User: The target is uracil-DNA glycosylase from Thermodesulfitimonas autotrophica.

Target sequence: MATCEFYEKCPIYNRFKTEMLKNIYIRQYCSGDFTKCQRYQIRQKTGKPAPEDLLPDGKTLSKFHG

Starting minibinder: PKKVFELKLFVNGKNLRIVLEIEGGRARLTIFFGDKVEVYEVNSMEEFEDRIAKYVMAMSSEQLVELMDFLEPVESALKELFGLPN

Predicted complex (target, then binder):
Amino acid sequence: MATCEFYEKCPIYNRFKTEMLKNIYIRQYCSGDFTKCQRYQIRQKTGKPAPEDLLPDGKTLSKFHG
Amino acid sequence: PKKVFELKLFVNGKNLRIVLEIEGGRARLTIFFGDKVEVYEVNSMEEFEDRIAKYVMAMSSEQLVELMDFLEPVESALKELFGLPN
């Protein structure tokens, strides 16, 4: 299986309170068909990192509450 | 002693209820989604994650915030149960 080369340092995961949610997203996007990840697509199209609050599926996630 | 964790959300037009019960060194996961009920004995963090993954992917950004509040104590409890570092 192909794995996205950037998944270990992806800044979106700094916005998760738990490793569980990170692991779920990694298995769904980073360790599978990572080309469907919108963060990856932006990097490929622009040469620049995707916004830090963009999830792989296109949703946005604010910093932690509290 | 028994530990019970519960999350209730409305996802894809149906009620979702995720219940994790830890008792006697065992973890039971029950998922109610609409009219369906699934019951699992979870033996690892990965197994718990895999069982909820499809429901997580259907959640909105706001629901993911609620999910994280639920997962935080669940993660701690499962790590303790499975002897993993926090």
């Amino acid at each position: 299986m192909a794995t996205c080369e950037f998944y270990e340092k992806c800044p979106i995961y700094n916005r998760f309170k738990t490793e569980m949610l990170k692991n779920i997203y990694i298995r769904q996007y980073c360790s599978g068909d990572f080309t469907k990840c919108q963060r990856y697509q932006i990097r490929q199209k622009t040469g620049k990192p995707a916004p830090e609050d963009l999830l792989p599926d296109g949703k946005t996630l604010s910093k932690f509450h509290g | 002693p028994k530990k019970v964790f519960e999350l209730k959300l409305f996802v894809n037009g149906k009620n979702l209820r995720i219940v994790l019960e830890i008792e006697g060194g065992r973890a039971r996961l029950t998922i109610f989604f609409g009219d369906k009920v699934e019951v699992y004995e979870v033996n690892s963090m990965e197994e718990f994650e895999d069982r909820i993954a499809k429901y997580v992917m259907a959640m909105s950004s706001e629901q993911l915030v609620e999910l994280m509040d639920f997962l935080e104590p669940v993660e701690s409890a499962l790590k303790e149960l499975f002897g993993l570092p926090n």

All structures and changes in binding here come from prediction, not measurement.

What does E49D do to the binder?

Model: Predicted binding is essentially unchanged. The shorter aspartate, in the binder's first helix, loses the hydrogen bond to the target's Asn23 but still meets its Met20 and Ile24 and forms a salt bridge with Arg27. That hydrogen bond seems dispensable. The starting design remains the reference.

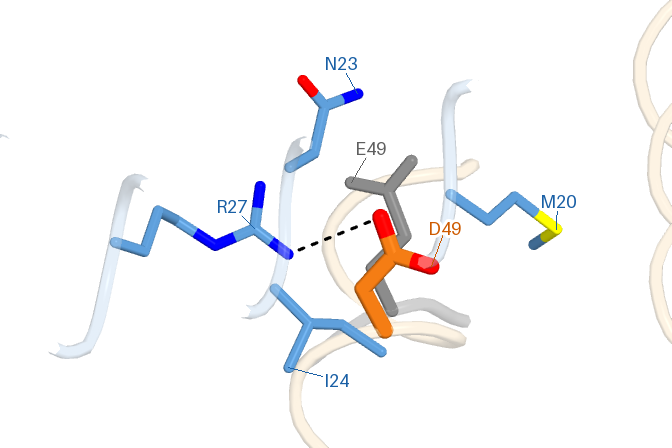
E49D beside the target's Met20, Asn23, Ile24 and Arg27, with the old side chain gray, the new one orange and target residues blue. Each close-up shows one of several predicted models, with close polar atoms joined by dashes; the text goes by what most predictions agree on, which may be fewer bonds.

User: What about L64F+M68W?

Model: This mutant comes out about level in the prediction and is not kept. In the second helix, Phe64 rests against the target's Phe16, Leu21, Tyr25, Leu55 and Lys59, where leucine made only glancing contact. Trp68 adds the target's Arg15 to methionine's partners, but binder Asp69 loses its salt bridge to target Lys17. The aromatic rings fit without an evident net gain.

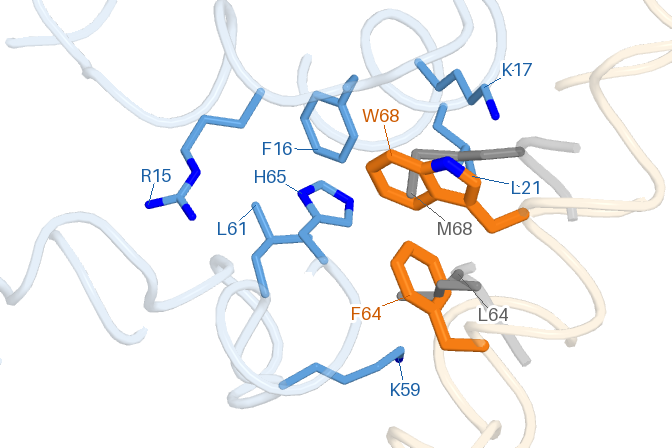
L64F+M68W with target residues including Phe16, Lys17, Leu21 and Lys59.

User: And E46Q+L64K?

Model: Predicted binding holds steady, so the reference stays. Gln46 still lies against the target's Arg27 but gives up the salt bridge. Lys64 gains a hydrogen bond to target Tyr25 and a salt bridge to Asp57, while sitting near the like-charged Lys59. These gains and losses may cancel.

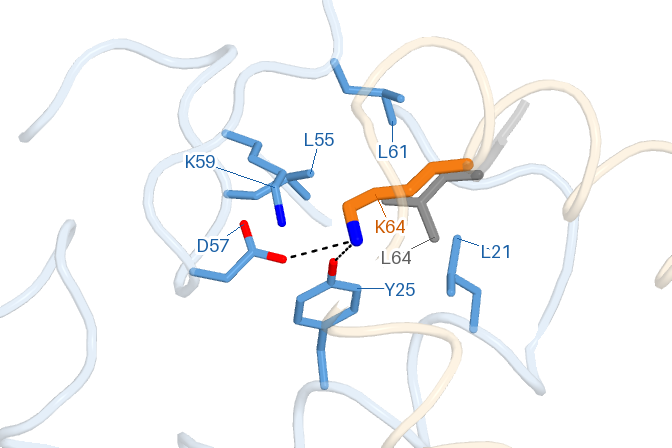
L64K among target residues including Tyr25, Leu55, Asp57 and Lys59.

User: How does V65Q fare?

Model: It makes no real difference in the prediction and is dropped. Valine touches the target's His65, whereas glutamine meets its Phe64 and hydrogen-bonds to Ser62, apparently an even trade.

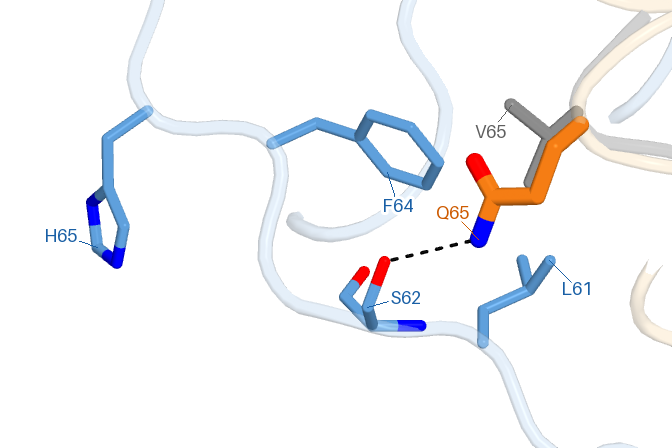
V65Q near the target's Leu61, Ser62, Phe64 and His65.

User: What happens with S61Q?

Model: The mutant is predicted to bind about as well as the reference, which stays. Glutamine preserves serine's hydrogen bond to the backbone of target Thr60 and also bonds to that residue's side chain. The extra bond may do little more than replace one with water.

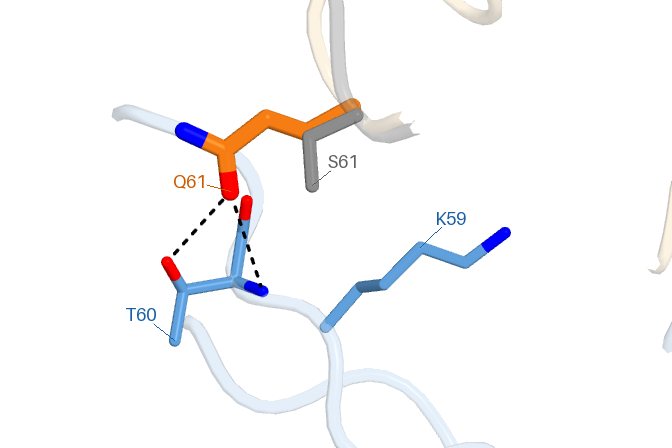
S61Q beside the target's Lys59 and Thr60.

User: And V74T?

Model: Predicted binding is about the same, and the mutation is not adopted. Valine touches the target's Met20, while the more polar threonine has no consistent partner. This contact seems to contribute little.

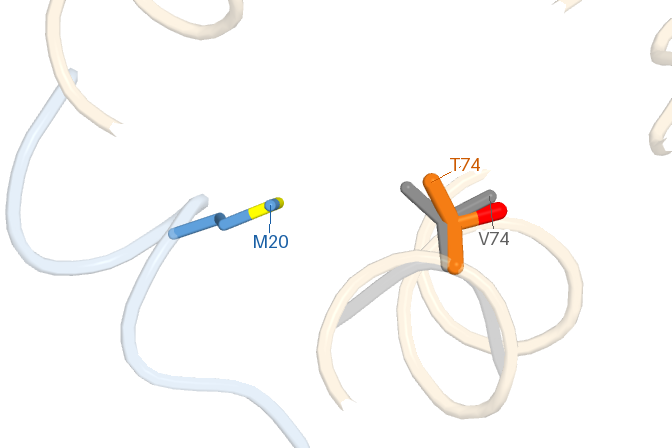
V74T beside the target's Met20.

User: What does M57F do?

Model: It is predicted to stabilize the complex and becomes the reference. Methionine, in the binder's first helix, touches the target's Tyr25 and Gln28. Phenylalanine keeps those, reaches Ile24 and Tyr29, and gains a backbone hydrogen bond to target Lys59. A broad, rigid ring probably covers this largely nonpolar, aromatic patch better than a flexible chain.

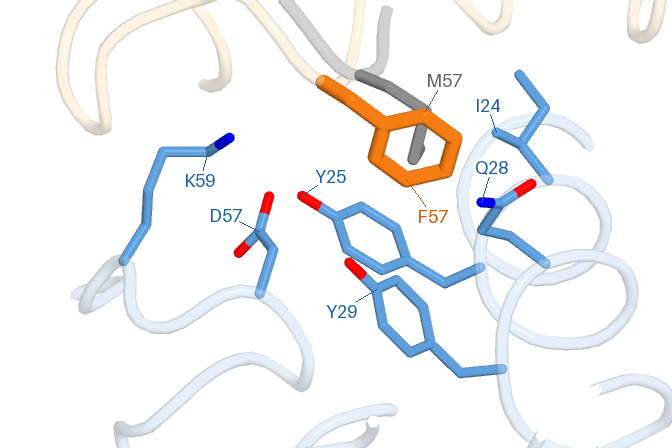
M57F with target residues including Ile24, Tyr25, Gln28, Tyr29 and Lys59.

User: How about E46R+M68I?

Model: Predicted binding is about unchanged, so the M57F design remains the reference. Arg46 puts a positive charge beside the target's Arg27, and binder Asp50 loses its salt bridge to that residue. Ile68 retains target Lys17, Leu21 and Leu61 but not Phe16, and binder Asp69 loses its bridge to Lys17. The contacts don't show what offsets these losses.

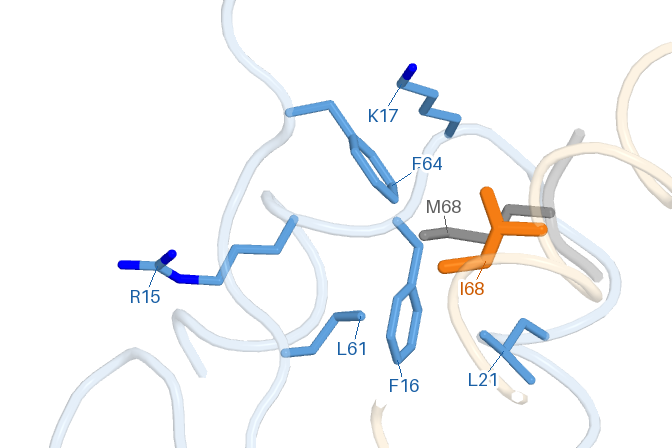
M68I among target residues including Phe16, Lys17, Leu21 and Leu61.

User: And S61Y+L64D?

Model: This pair is predicted to bind worse and is discarded. Tyr61 leans on the target's Thr60 without serine's hydrogen bond, Asp64 only grazes target Leu55 and Lys59, and binder Phe57 loses its backbone bond to Lys59. The missing bonds could be responsible, as could a carboxylate in a partly nonpolar spot.

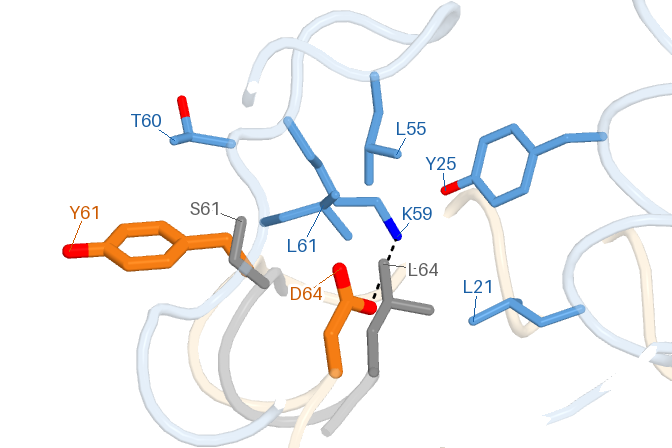
S61Y+L64D with target residues including Leu55, Lys59 and Thr60.

User: What about M68I+E72M?

Model: The mutant is predicted to bind much more tightly and becomes the reference. Ile68 sits against the target's Leu21, Leu61 and Gly66, leaving Phe16 and Lys17. Met72 meets target Lys17 and Thr18, as glutamate does, but may cover them without the cost of shielding a charge from water. Binder Val56 also gains a backbone hydrogen bond to target Lys59. Since M68I brings no gain alongside E46R, Met72 may matter more, though neither mutation is tested alone.

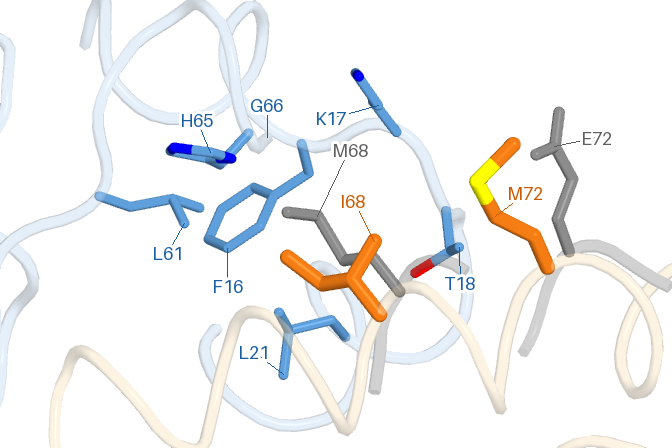
M68I+E72M with target residues including Lys17, Thr18, Leu21, Leu61 and Gly66.

User: How does V74Y+E75M do?

Model: It comes out far behind in the prediction, and the reference stands. Tyr74 loses valine's contact with the target's Met20. Met75 still touches target Thr18 and Met20 but cannot make glutamate's hydrogen bonds to the backbone of Glu19 and Met20. There, at the start of a target helix, exposed amide groups suit a carboxylate. V74T loses its contact harmlessly, which points toward Glu75, although tyrosine's bulk could also hurt.

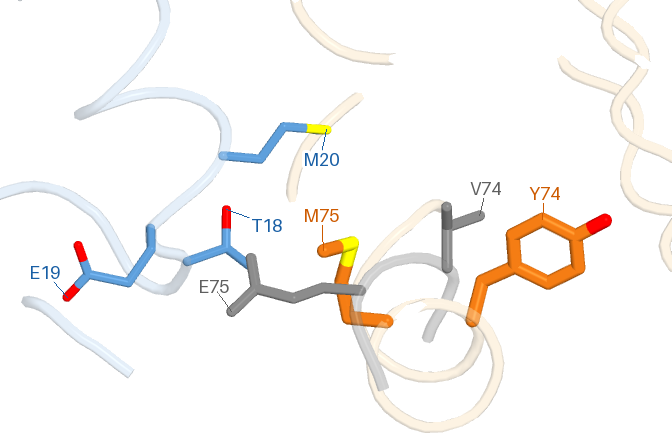
V74Y+E75M beside the target's Thr18, Glu19 and Met20.

User: And V11I+I68D?

Model: Predicted binding is reduced, so neither is kept. Binder position 11, in a strand, has no regular target contact either way. Asp68 gains hydrogen bonds to the target's Lys17 and Thr18 but leaves Leu61 and Gly66. Those bonds may not repay placing a charge against the target's nonpolar Phe16 and Leu21.

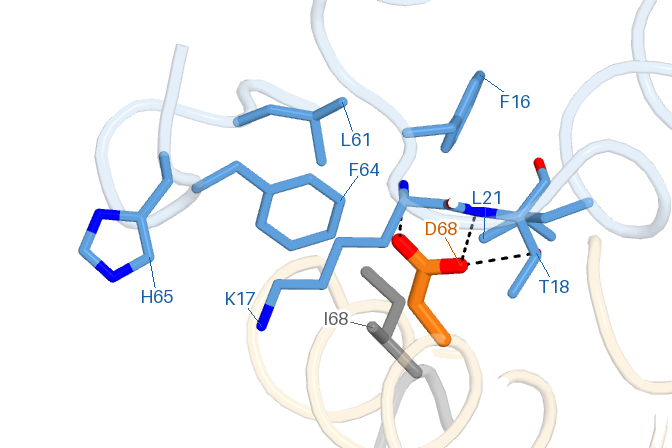
I68D among target residues including Phe16, Lys17, Thr18, Leu21 and Leu61.

User: What does S61A+L81E do?

Model: It is predicted to destabilize the complex substantially and is set aside. Alanine cannot make serine's hydrogen bond to the target's Thr60, and binder Ile68 slips away from target Leu61 and Gly66. Position 81 has no lasting target contact, but replacing its leucine with a charge might disturb the binder's own fold. Either mutation could be responsible.

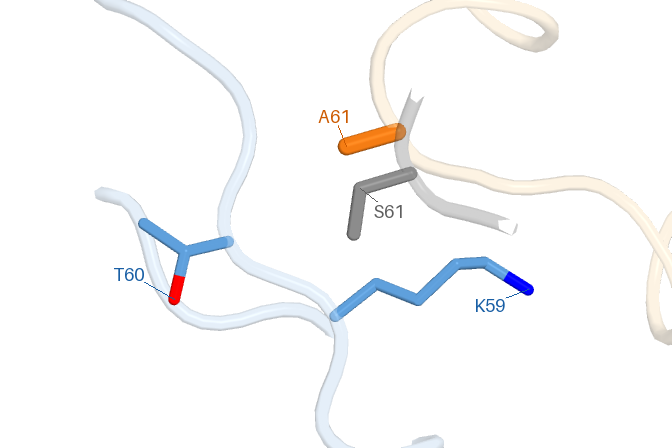
S61A beside the target's Lys59 and Thr60.

User: How about V65H+K79T?

Model: This mutant is predicted to bind much more weakly, leaving the reference in place. Histidine, like valine, touches the target's His65, though binder Ile68 loses target Leu61. Thr79 gives up lysine's salt bridge to target Glu19. That bridge is a plausible cause, but the histidine cannot be ruled out.

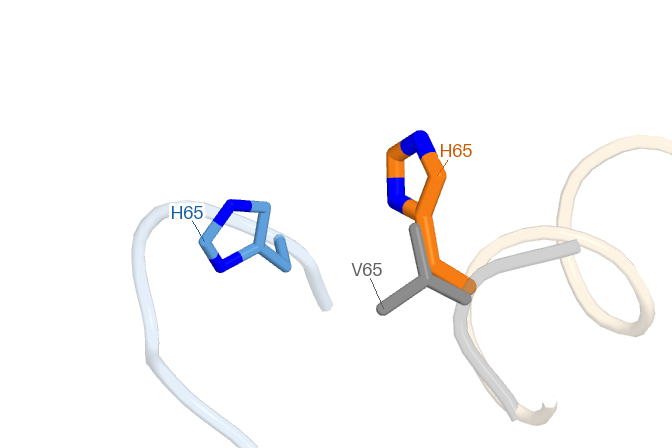
V65H beside the target's His65.

User: And E46R+N86Q?

Model: Predicted binding is improved, and this becomes the reference. Arg46 lies against the target's Arg27 despite their like charges, and binder Asp50 loses its salt bridge there. Position 86, at the binder's end, stays off the interface. The contacts don't explain the gain, and neither mutation can be credited alone.

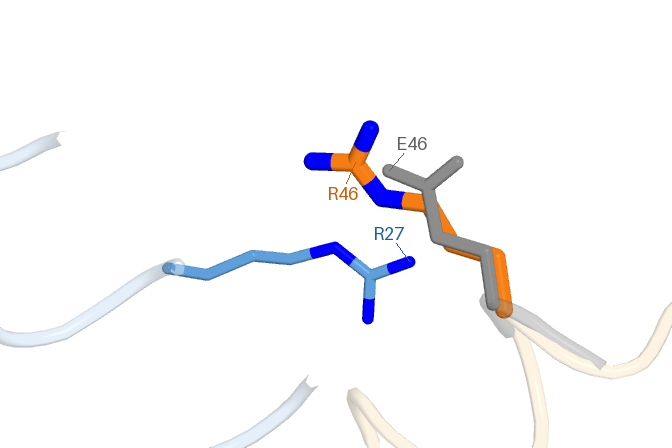
E46R beside the target's Arg27.

User: What about M45L+M59F?

Model: The pair comes out roughly even in the prediction and is not carried forward. Leu45 touches the target's Met20 just as methionine does. Binder position 59, in a loop, bonds to target Lys59 through its backbone, which may be why a different side chain is tolerated.

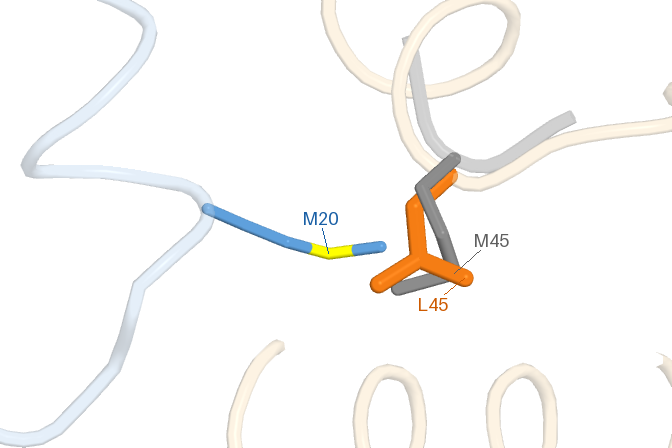
M45L beside the target's Met20.

User: Which design is best overall?

Model: The one carrying E46R+M57F+M68I+E72M+N86Q, which is predicted to bind far better than the start, with a confidently modelled interface.

Its sequence: PKKVFELKLFVNGKNLRIVLEIEGGRARLTIFFGDKVEVYEVNSMREFEDRIAKYVFAMSSEQLVELIDFLMPVESALKELFGLPQ

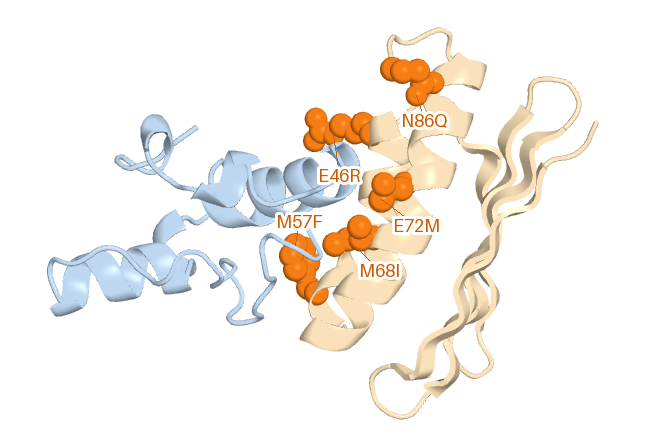
The final complex, with the target pale blue, the binder pale orange and side chains that differ from the start as orange spheres.

User: What does this target want from a binder?

Model: The predictions favor nonpolar coverage of the target's helix from Met20 to Tyr29 and its neighboring loops. The clearest case is an aromatic ring at binder position 57, against target Ile24, Tyr25 and Tyr29. Isoleucine at 68 and methionine at 72 are favored as a pair, covering target Lys17, Thr18, Leu21 and Leu61. Binder Met45, Phe48 and Leu71 surround target Met20, while Ile52 and Val56 meet Ile24.

The predictions also favor keeping certain polar anchors: binder Glu75 at the backbone of target Glu19 and Met20, Lys79 opposite Glu19, and serine or glutamine at 61 bonding to target Thr60. The evidence for their importance comes from double mutants, so it is suggestive.

Mutants that remove those anchors, or put aspartate at binder position 64 or 68, come out behind in the prediction. Extra bulk or hydrogen bonds do not by themselves guarantee better predicted binding.